Mutating a minibinder against a thioredoxin domain-containing protein

The target is a thioredoxin domain-containing protein from Gammaproteobacteria, possibly a single domain of the full protein.

Target sequence: MPPQLGDPAPNWILKQGNGQRVSFYENADKEMAVIVFWATWCPYCKELLPMLNKMKSTSAFNNVKFYALNVWEDGNPEDYLAKQNLDFTLLMRAESVAKRYGVVGTPAVFVVNSDQKITYIRQKGTSNKDVVIAVRKALNQSLNTITKNAAQQKAIN

Starting binder, 78 residues: MEIKGLSKEELEELDRLADKAFELFKKNDPAYVKAIDELYDYIDRLEEKLDPEMKEKFFKVRNKIFKKIFRKIYKAFQ

A model of the two together, with the target as the first chain:
């Protein structure tokens, strides 16, 4: 059934527009992820992606991958990201991945920690402003856990 | 009928499932999630019976169905 908070984020292998393969778990070593399911015809997606990009550029999230998983598309998502100067890893034809994530609308947003566990899922009716706040909060909470674990390991050693 | 291998009845059922999901969304009915899951499952069943060449044609049909649902939602509640 659809994954919940704390569940492993479903793995995937998807292609960029140039055909290059990207494996989520192979690229997840010690990195968090923000995953956005979107389409170029989705007005709320076109508002949210620039807002998340601004949050990314104004925050020091060095160990965070931002993925834009394109679904149900009939336009040109590569052109959109380029024209809007959005620094996301764009992945194509992600409809079967959307099903595995339980996606019931766009934009769908997930935050995944460095252990590949889901720490945030956008809920129906959440404004894009509140999504950005929640994503930042989830990323910061995961960073605090990493810092605490490193301090505990150092104390044991 | 643009997609060989899919009957008119099957395409009408896709439209019915999409309309069902939209109506449940309008009511703020939690059954909306199950309605979207039902649509996903029906799409998978149709796709599994298709030849590889037909699957590519069906890919466009699936995209249109989901786009139709979400455009109706955006239009009604913007």
């Amino acid at each position: 059934m659809p994954p919940q908070l704390g569940d492993p984020a479903p793995n995937w292998i998807l292609k960029q527009g140039n055909g290059q393969r990207v494996s989520f778990y192979e690229n997840a070593d010690k990195e968090m992820a923000v995953i956005v399911f979107w389409a170029t015809w989705c007005p709320y997606c076109k508002e949210l992606l620039p807002m998340l990009n601004k949050m990314k550029s104004t925050s020091a999230f060095n160990n965070v991958k931002f993925y834009a998983l394109n679904v149900w598309e009939d336009g040109n998502p590569e052109d959109y990201l380029a024209k809007q100067n959005l620094d996301f890893t764009l992945l194509m034809r992600a409809e079967s991945v959307a099903k595995r994530y339980g996606v019931v609308g766009t934009p769908a947003v997930f935050v995944v920690n460095s252990d590949q566990k889901i720490t945030y899922i956008r809920q129906k009716g959440t404004s894009n402003k509140d999504v950005v706040i929640a994503v930042r909060k989830a990323l910061n909470q995961s960073l605090n856990t990493i810092t605490k674990n490193a301090a505990q390991q150092k104390a044991i050693n | 009928m643009e997609i060989k291998g899919l009957s008119k009845e099957e395409l009408e059922e896709l439209d019915r499932l999409a309309d069902k999901a939209f109506e449940l969304f309008k009511k703020n009915d939690p059954a909306y999630v199950k309605a979207i899951d039902e649509l996903y499952d029906y799409i998978d069943r149709l796709e599994e019976k298709l030849d590889p060449e037909m699957k590519e044609k069906f890919f466009k049909v699936r995209n249109k169905i989901f786009k139709k649902i979400f455009r109706k939602i955006y239009k009604a509640f913007q």

The site consists mostly of loops. The target offers nonpolar surface at Trp41, Pro43, Tyr44, Trp72 and Val104, backbone groups for hydrogen bonding, and charges at Asp74, Arg93, Glu95, Lys99, Arg122 and Lys124. The binder meets it mainly with its second and third helices.

All structures and binding outcomes here are computed predictions, and none comes from an experiment. Each variant is made from the best design so far, called the parent, and is compared with it.

1. The first variant has phenylalanine in place of Tyr32, a second-helix residue that rests against target Val104 and hydrogen-bonds to its backbone. Predicted affinity decreases, and tyrosine stays. Phenylalanine still touches Val104 but has no hydroxyl, so the missing hydrogen bond is the likely cost.

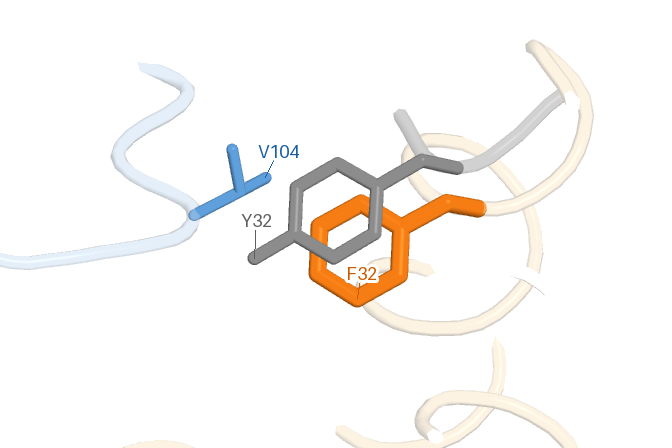
Phenylalanine in place of Tyr32 beside target Val104, with the old side chain gray, the new one orange and the target blue. Dashes in these pictures mark polar contacts in a single prediction; the text counts only contacts that most of the models share.

2. Glutamate goes in place of Asn63, which reaches from the third helix to touch target Trp72 and hydrogen-bond to the target backbone at Glu73. This variant is far less likely to bind, by the model, and is dropped. No reliable pose emerges. A longer, charged side chain that cannot donate a hydrogen bond probably fits poorly here.

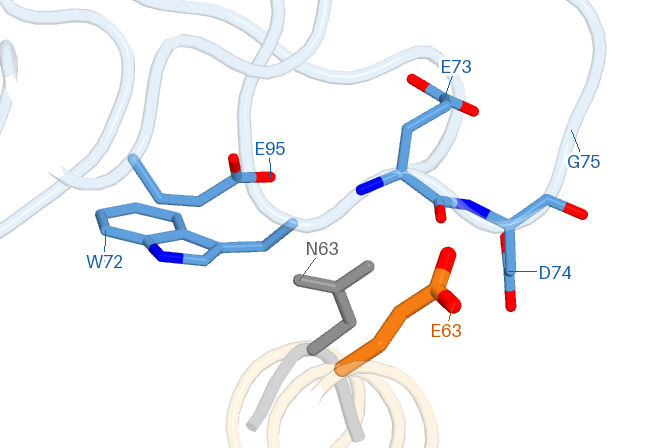
Glutamate in place of Asn63, overlaid on the parent's pose near target Trp72, Glu73 and Asp74.

3. At the binder's C-terminus, phenylalanine stands in place of Gln78, which only grazes target Pro43 and Tyr44. The modelled interface deteriorates, so glutamine remains. The new residue lies against Tyr44 and hydrogen-bonds to it through its own backbone, gains that leave the decline unexplained.

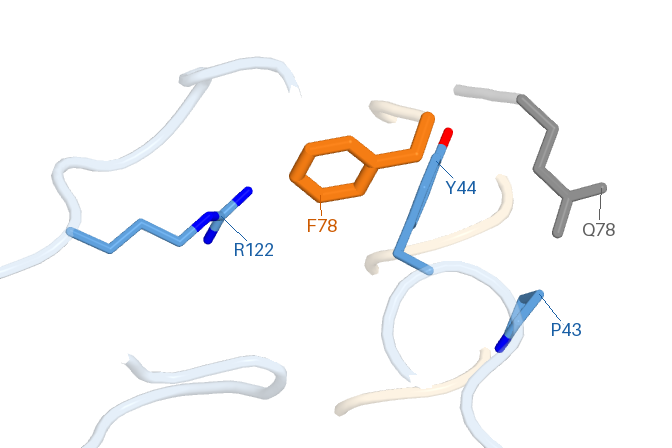
Phenylalanine in place of Gln78, with target Pro43, Tyr44 and Arg122.

4. Two mutations come together: arginine in place of Asp44, which forms a salt bridge with target Lys99, and methionine in place of Phe66, which contacts target Trp72. The pair is expected to reduce affinity, and neither is kept. Methionine still reaches Trp72, while arginine finds no lasting partner. Losing the salt bridge or the aromatic ring could be responsible, but their effects cannot be separated.

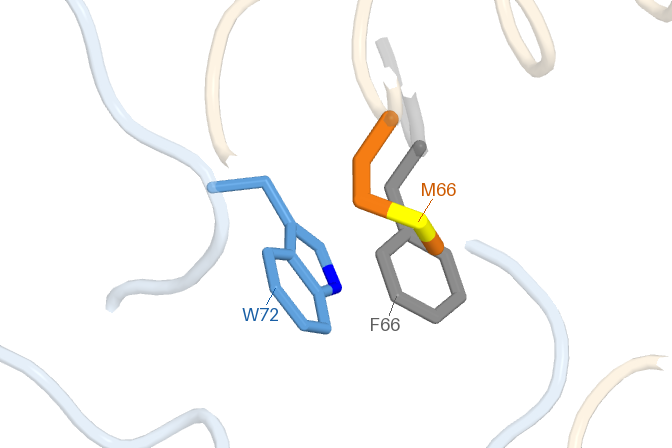
Methionine in place of Phe66, beside target Trp72.

5. This variant puts proline in place of Arg71, a third-helix residue in marginal contact with target Trp41. Predicted affinity decreases sharply, and the parent stands. The binder can no longer be placed with confidence. Proline lacks a backbone amide hydrogen and probably disrupts a helix that carries much of the interface.

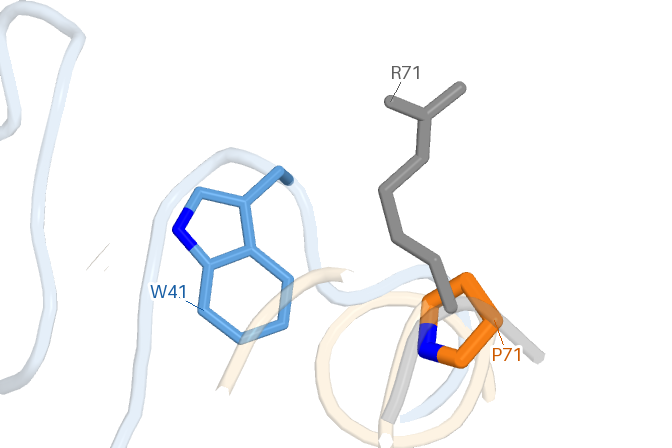
Proline in place of Arg71, overlaid on the parent's pose near target Trp41.

6. Next is tryptophan in place of Tyr40, which lies against target Trp72 and Lys99 and hydrogen-bonds to the target backbone at Val103. By the model, binding is less likely, and the mutation is discarded. Tryptophan keeps the packing and adds target Glu95 but loses the hydrogen bond, suggesting that extra bulk cannot replace a well-placed hydroxyl.

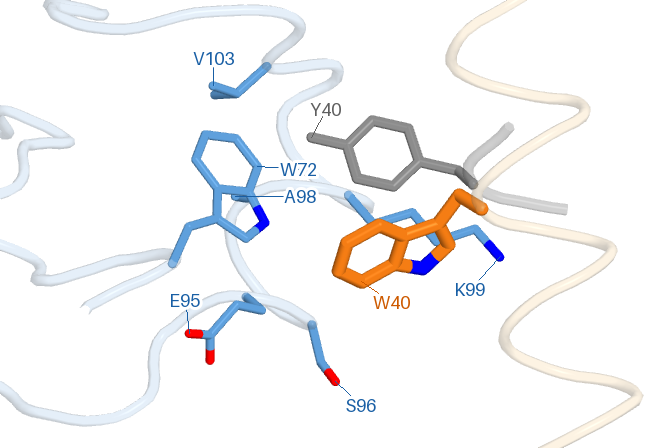
Tryptophan in place of Tyr40, among target Trp72, Glu95, Lys99 and Val103.

7. Methionine is tried in place of Asn63, the partner of target Trp72 and Glu73. A large decrease in predicted affinity rules it out. The pose is uncertain, but the result suggests that avoiding a charge is not enough here, since methionine also lacks asparagine's hydrogen-bonding amide.

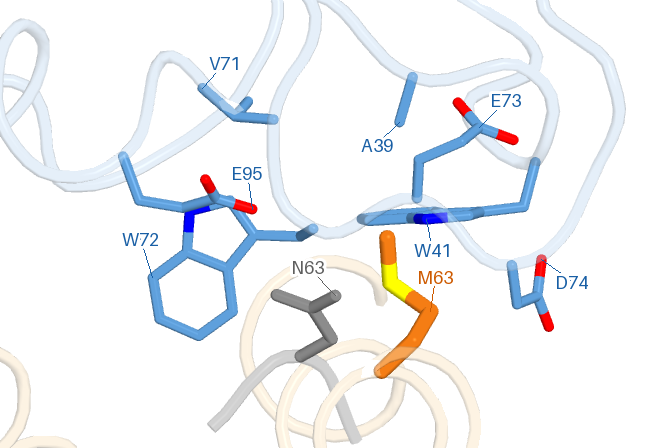
Methionine in place of Asn63, near target Trp41, Trp72 and Glu73.

8. Histidine in place of Asn63 changes the same contact with target Trp72 and Glu73. The model makes binding far less likely, so asparagine is retained. No dependable pose is found. Histidine can donate a hydrogen bond, so the position seems to need asparagine's size and geometry as well as its polarity.

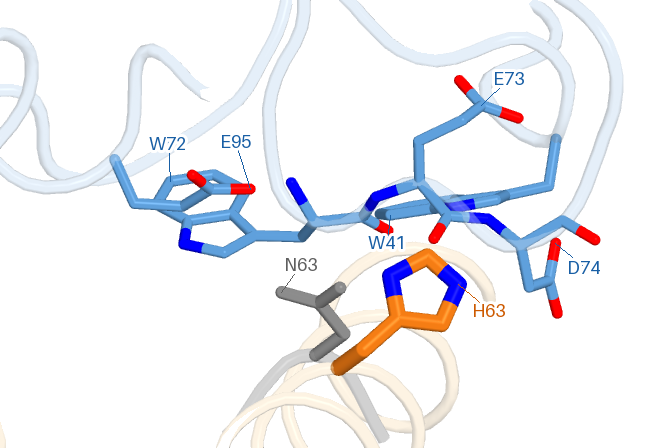
Histidine in place of Asn63, overlaid on the parent's pose near target Trp72 and Glu73.

9. In the second helix, proline goes in place of Asp44, the salt-bridge partner of target Lys99. The modelled interface deteriorates greatly, and the variant is set aside. Proline hardly reaches Lys99, and it probably distorts the helix besides removing the charge pair.

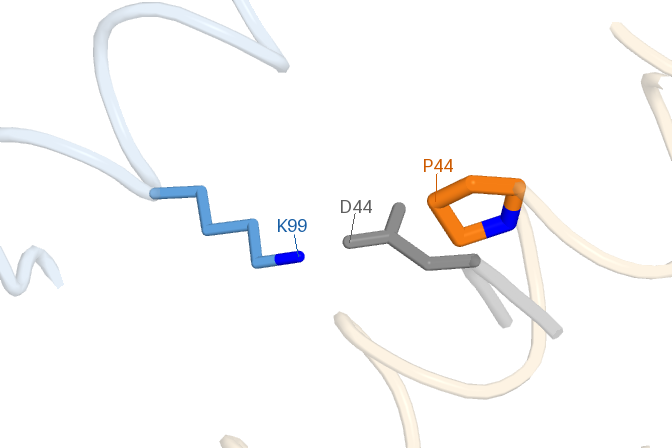
Proline in place of Asp44, beside target Lys99.

10. This variant has isoleucine in place of Tyr32, which touches target Val104 and bonds to its backbone. It is expected to reduce affinity greatly and is not kept. Isoleucine contacts Val104 without the hydrogen bond, and binder Tyr40 loses its bond to target Val103. The shorter, branched side chain may seat the second helix differently.

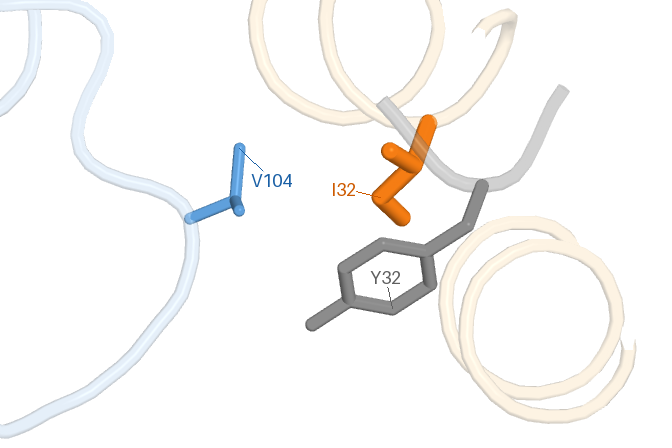
Isoleucine in place of Tyr32, beside target Val104.

11. Near the end of the third helix, tyrosine goes in place of Phe77, which brushes target Tyr44. Predicted affinity increases, and this variant becomes the parent. The tyrosine makes only faint contact with target Tyr44, Lys124 and Gly125. Its hydroxyl may suit this polar edge, though the contacts offer no firm explanation.

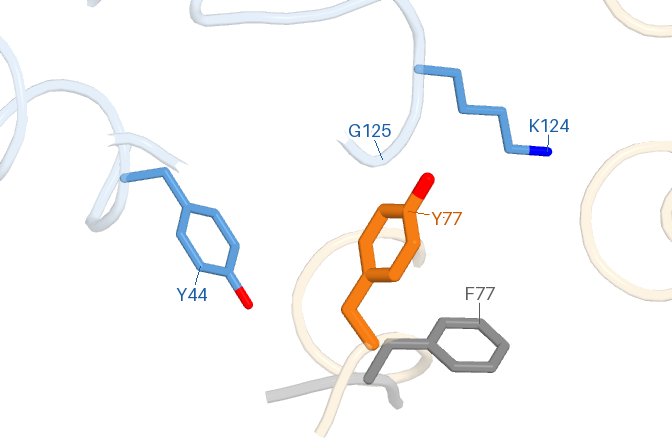
Tyrosine in place of Phe77, with target Tyr44, Lys124 and Gly125.

12. Aspartate is tried in place of Tyr32, which still lies against target Val104 and bonds to its backbone. By the model, the variant is much less likely to bind, and tyrosine stays. There is no trustworthy pose. A short, charged side chain is presumably a poor cover for the nonpolar valine.

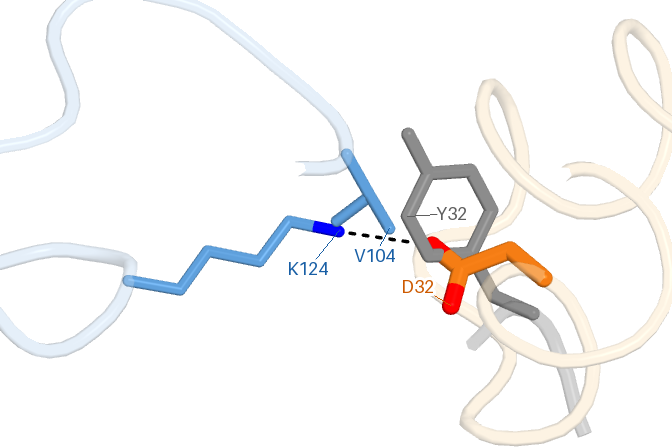
Aspartate in place of Tyr32, near target Val104 and Lys124.

13. Methionine in place of Tyr40 is paired with glutamine in place of Lys67. On the target, the tyrosine engages Trp72, Lys99 and the Val103 backbone, while the lysine touches Trp41 and forms a salt bridge with Asp74. Predicted affinity decreases steeply, and both mutations are dropped. Packing survives and glutamine bonds to the Trp72 backbone, but the Val103 bond and the salt bridge disappear. Either loss, or both, may matter.

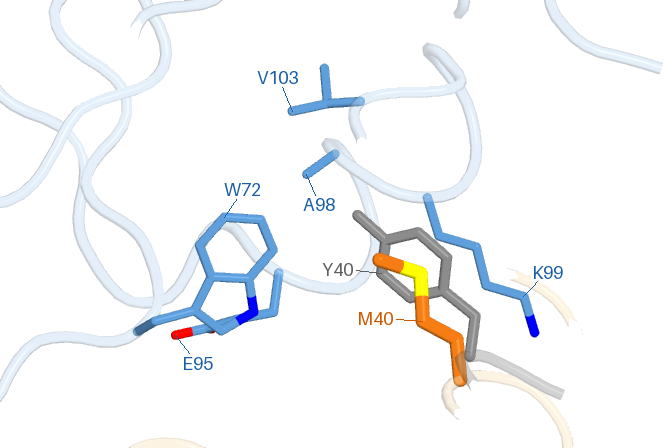
Methionine in place of Tyr40, among target Trp72, Lys99 and Val103.

14. Tyrosine stands in place of Phe59, which rests on target Arg93 and Glu95. The modelled interface improves, giving a new parent. Tyrosine itself only skims Arg93, but contacts shift elsewhere. Binder Tyr32, Val33 and Arg62 now touch target Lys124, Val104 and Trp72, respectively, while binder Tyr32 loses its hydrogen bond and binder Tyr74 leaves target Trp41 and Cys42. The benefit may lie in this overall resettling.

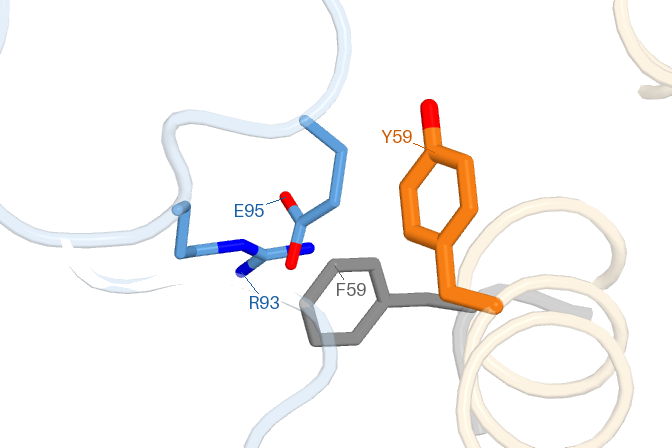
Tyrosine in place of Phe59, with target Arg93 and Glu95.

15. Glutamate goes in place of binder Tyr74, which now has no persistent target contact. Predicted affinity is about the same, so the parent stands. Glutamate meets target Cys42, Pro43 and Tyr44, and binder Tyr32 regains its hydrogen bond. The recently gained packing of binder Tyr32 and Val33 is lost, perhaps offsetting this.

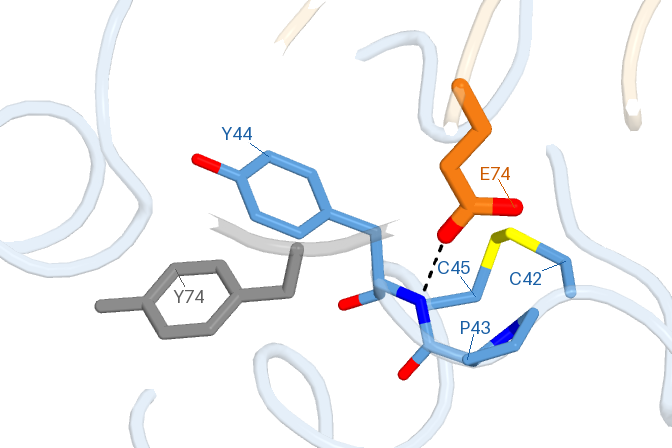
Glutamate in place of Tyr74 near target Cys42, Pro43 and Tyr44, with the parent overlaid on the new pose.

16. This variant has asparagine in place of Gln78, now in slight contact with target Ser127 and Asn128. By the model, it is about as likely to bind as the parent, which stays. On the target, asparagine touches Tyr44 and hydrogen-bonds to Arg122 and the Thr106 backbone. Binder Tyr32 and Val33 shift as in the previous variant, so gains and losses may again balance.

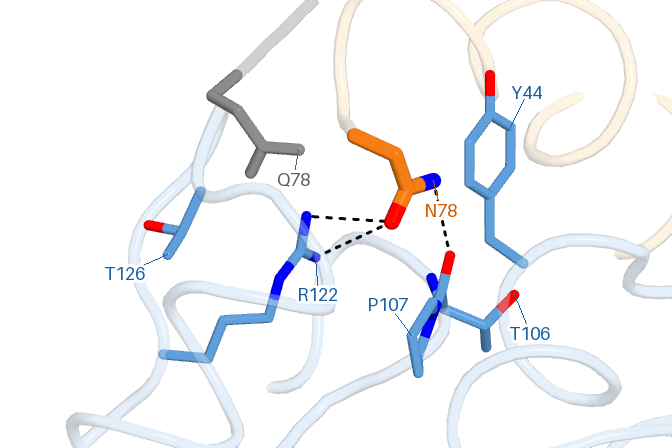
Asparagine in place of Gln78 near target Tyr44, Thr106 and Arg122, with the parent overlaid on the new pose.

17. In the first helix, tyrosine is tried in place of Phe25, which leans on target Lys124. Little change in affinity is expected, and the mutation is not adopted. The ring keeps the same contact, and the hydroxyl appears to add little.

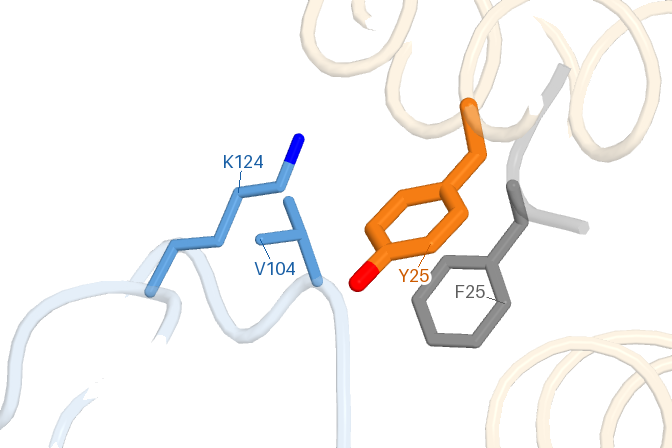
Tyrosine in place of Phe25, with target Val104 and Lys124.

18. Glutamate in place of Tyr74 is now combined with asparagine in place of Gln78. Neither old residue holds the target firmly. The pair is expected to enhance affinity, and the variant becomes the parent. Glutamate meets target Pro43 and Tyr44, asparagine again bonds to target Thr106 and Arg122, and binder Tyr77 settles against target Gly105 and Thr106. Binder Tyr32 also recovers its hydrogen bond. Each mutation was neutral alone, so they probably cooperate in seating the binder's C-terminal end.

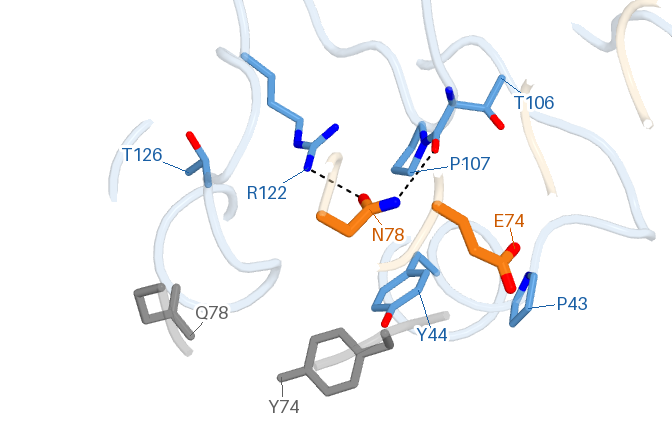
Glutamate in place of Tyr74 and asparagine in place of Gln78 near target Pro43, Tyr44, Thr106 and Arg122, with the earlier binder overlaid on the new pose.

19. Valine goes in place of Phe25, which still touches target Lys124. Predicted affinity holds roughly level, and the parent is retained. Valine makes no lasting target contact, but binder Tyr32 now reaches Lys124 and may compensate.

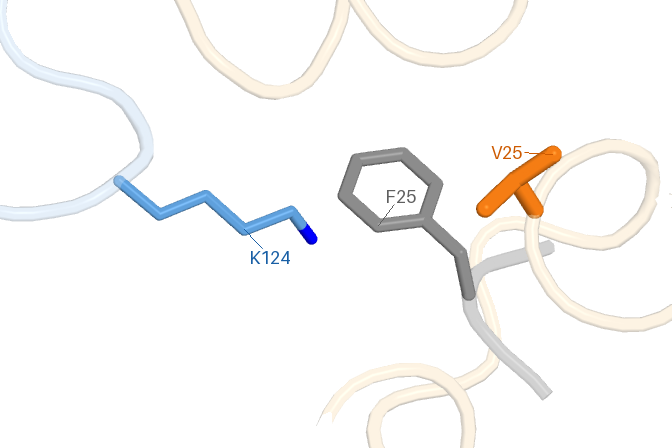
Valine in place of Phe25, beside target Lys124.

The best design is variant 18, which carries Tyr59, Glu74, Tyr77 and Asn78. Its interface is predicted with confidence, and by the model it is far more likely to bind than the starting design.

Final sequence: MEIKGLSKEELEELDRLADKAFELFKKNDPAYVKAIDELYDYIDRLEEKLDPEMKEKFYKVRNKIFKKIFRKIEKAYN

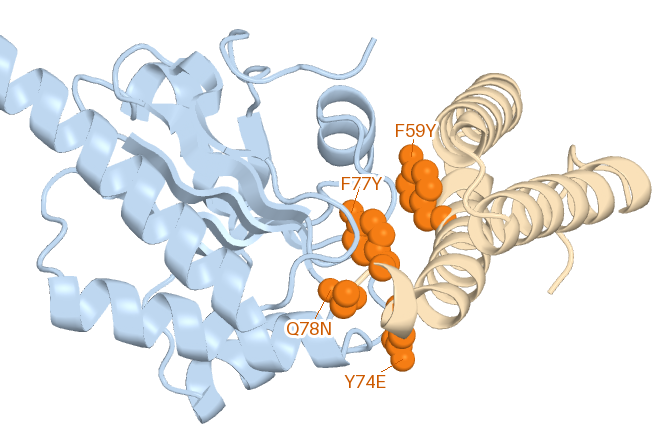
The final complex, with the target pale blue, the binder pale orange and the side chains that differ from the start as orange spheres.

The predictions favor a binder that covers the target's nonpolar side chains while hydrogen-bonding to the backbone beside them. Binder Tyr32 and Tyr40 do this with a ring and a hydroxyl, and Asn63 with a compact amide. Binder Ile36, Phe66 and Phe70 supply further nonpolar packing, though their individual contributions are untested. Complementary charges surround this core: binder Asp41 and Asp44 face target Lys99, while binder Glu56, Arg62 and Lys67 face target Arg93, Glu95 and Asp74, respectively.

At the edges, the model prefers tyrosine at binder positions 59 and 77, and Glu74 together with Asn78, while position 25 tolerates both tyrosine and valine. It disfavors proline in the contact helices, every replacement tried for Tyr32, Tyr40 or Asn63, and the variants that give up the salt bridge of binder Asp44 or Lys67.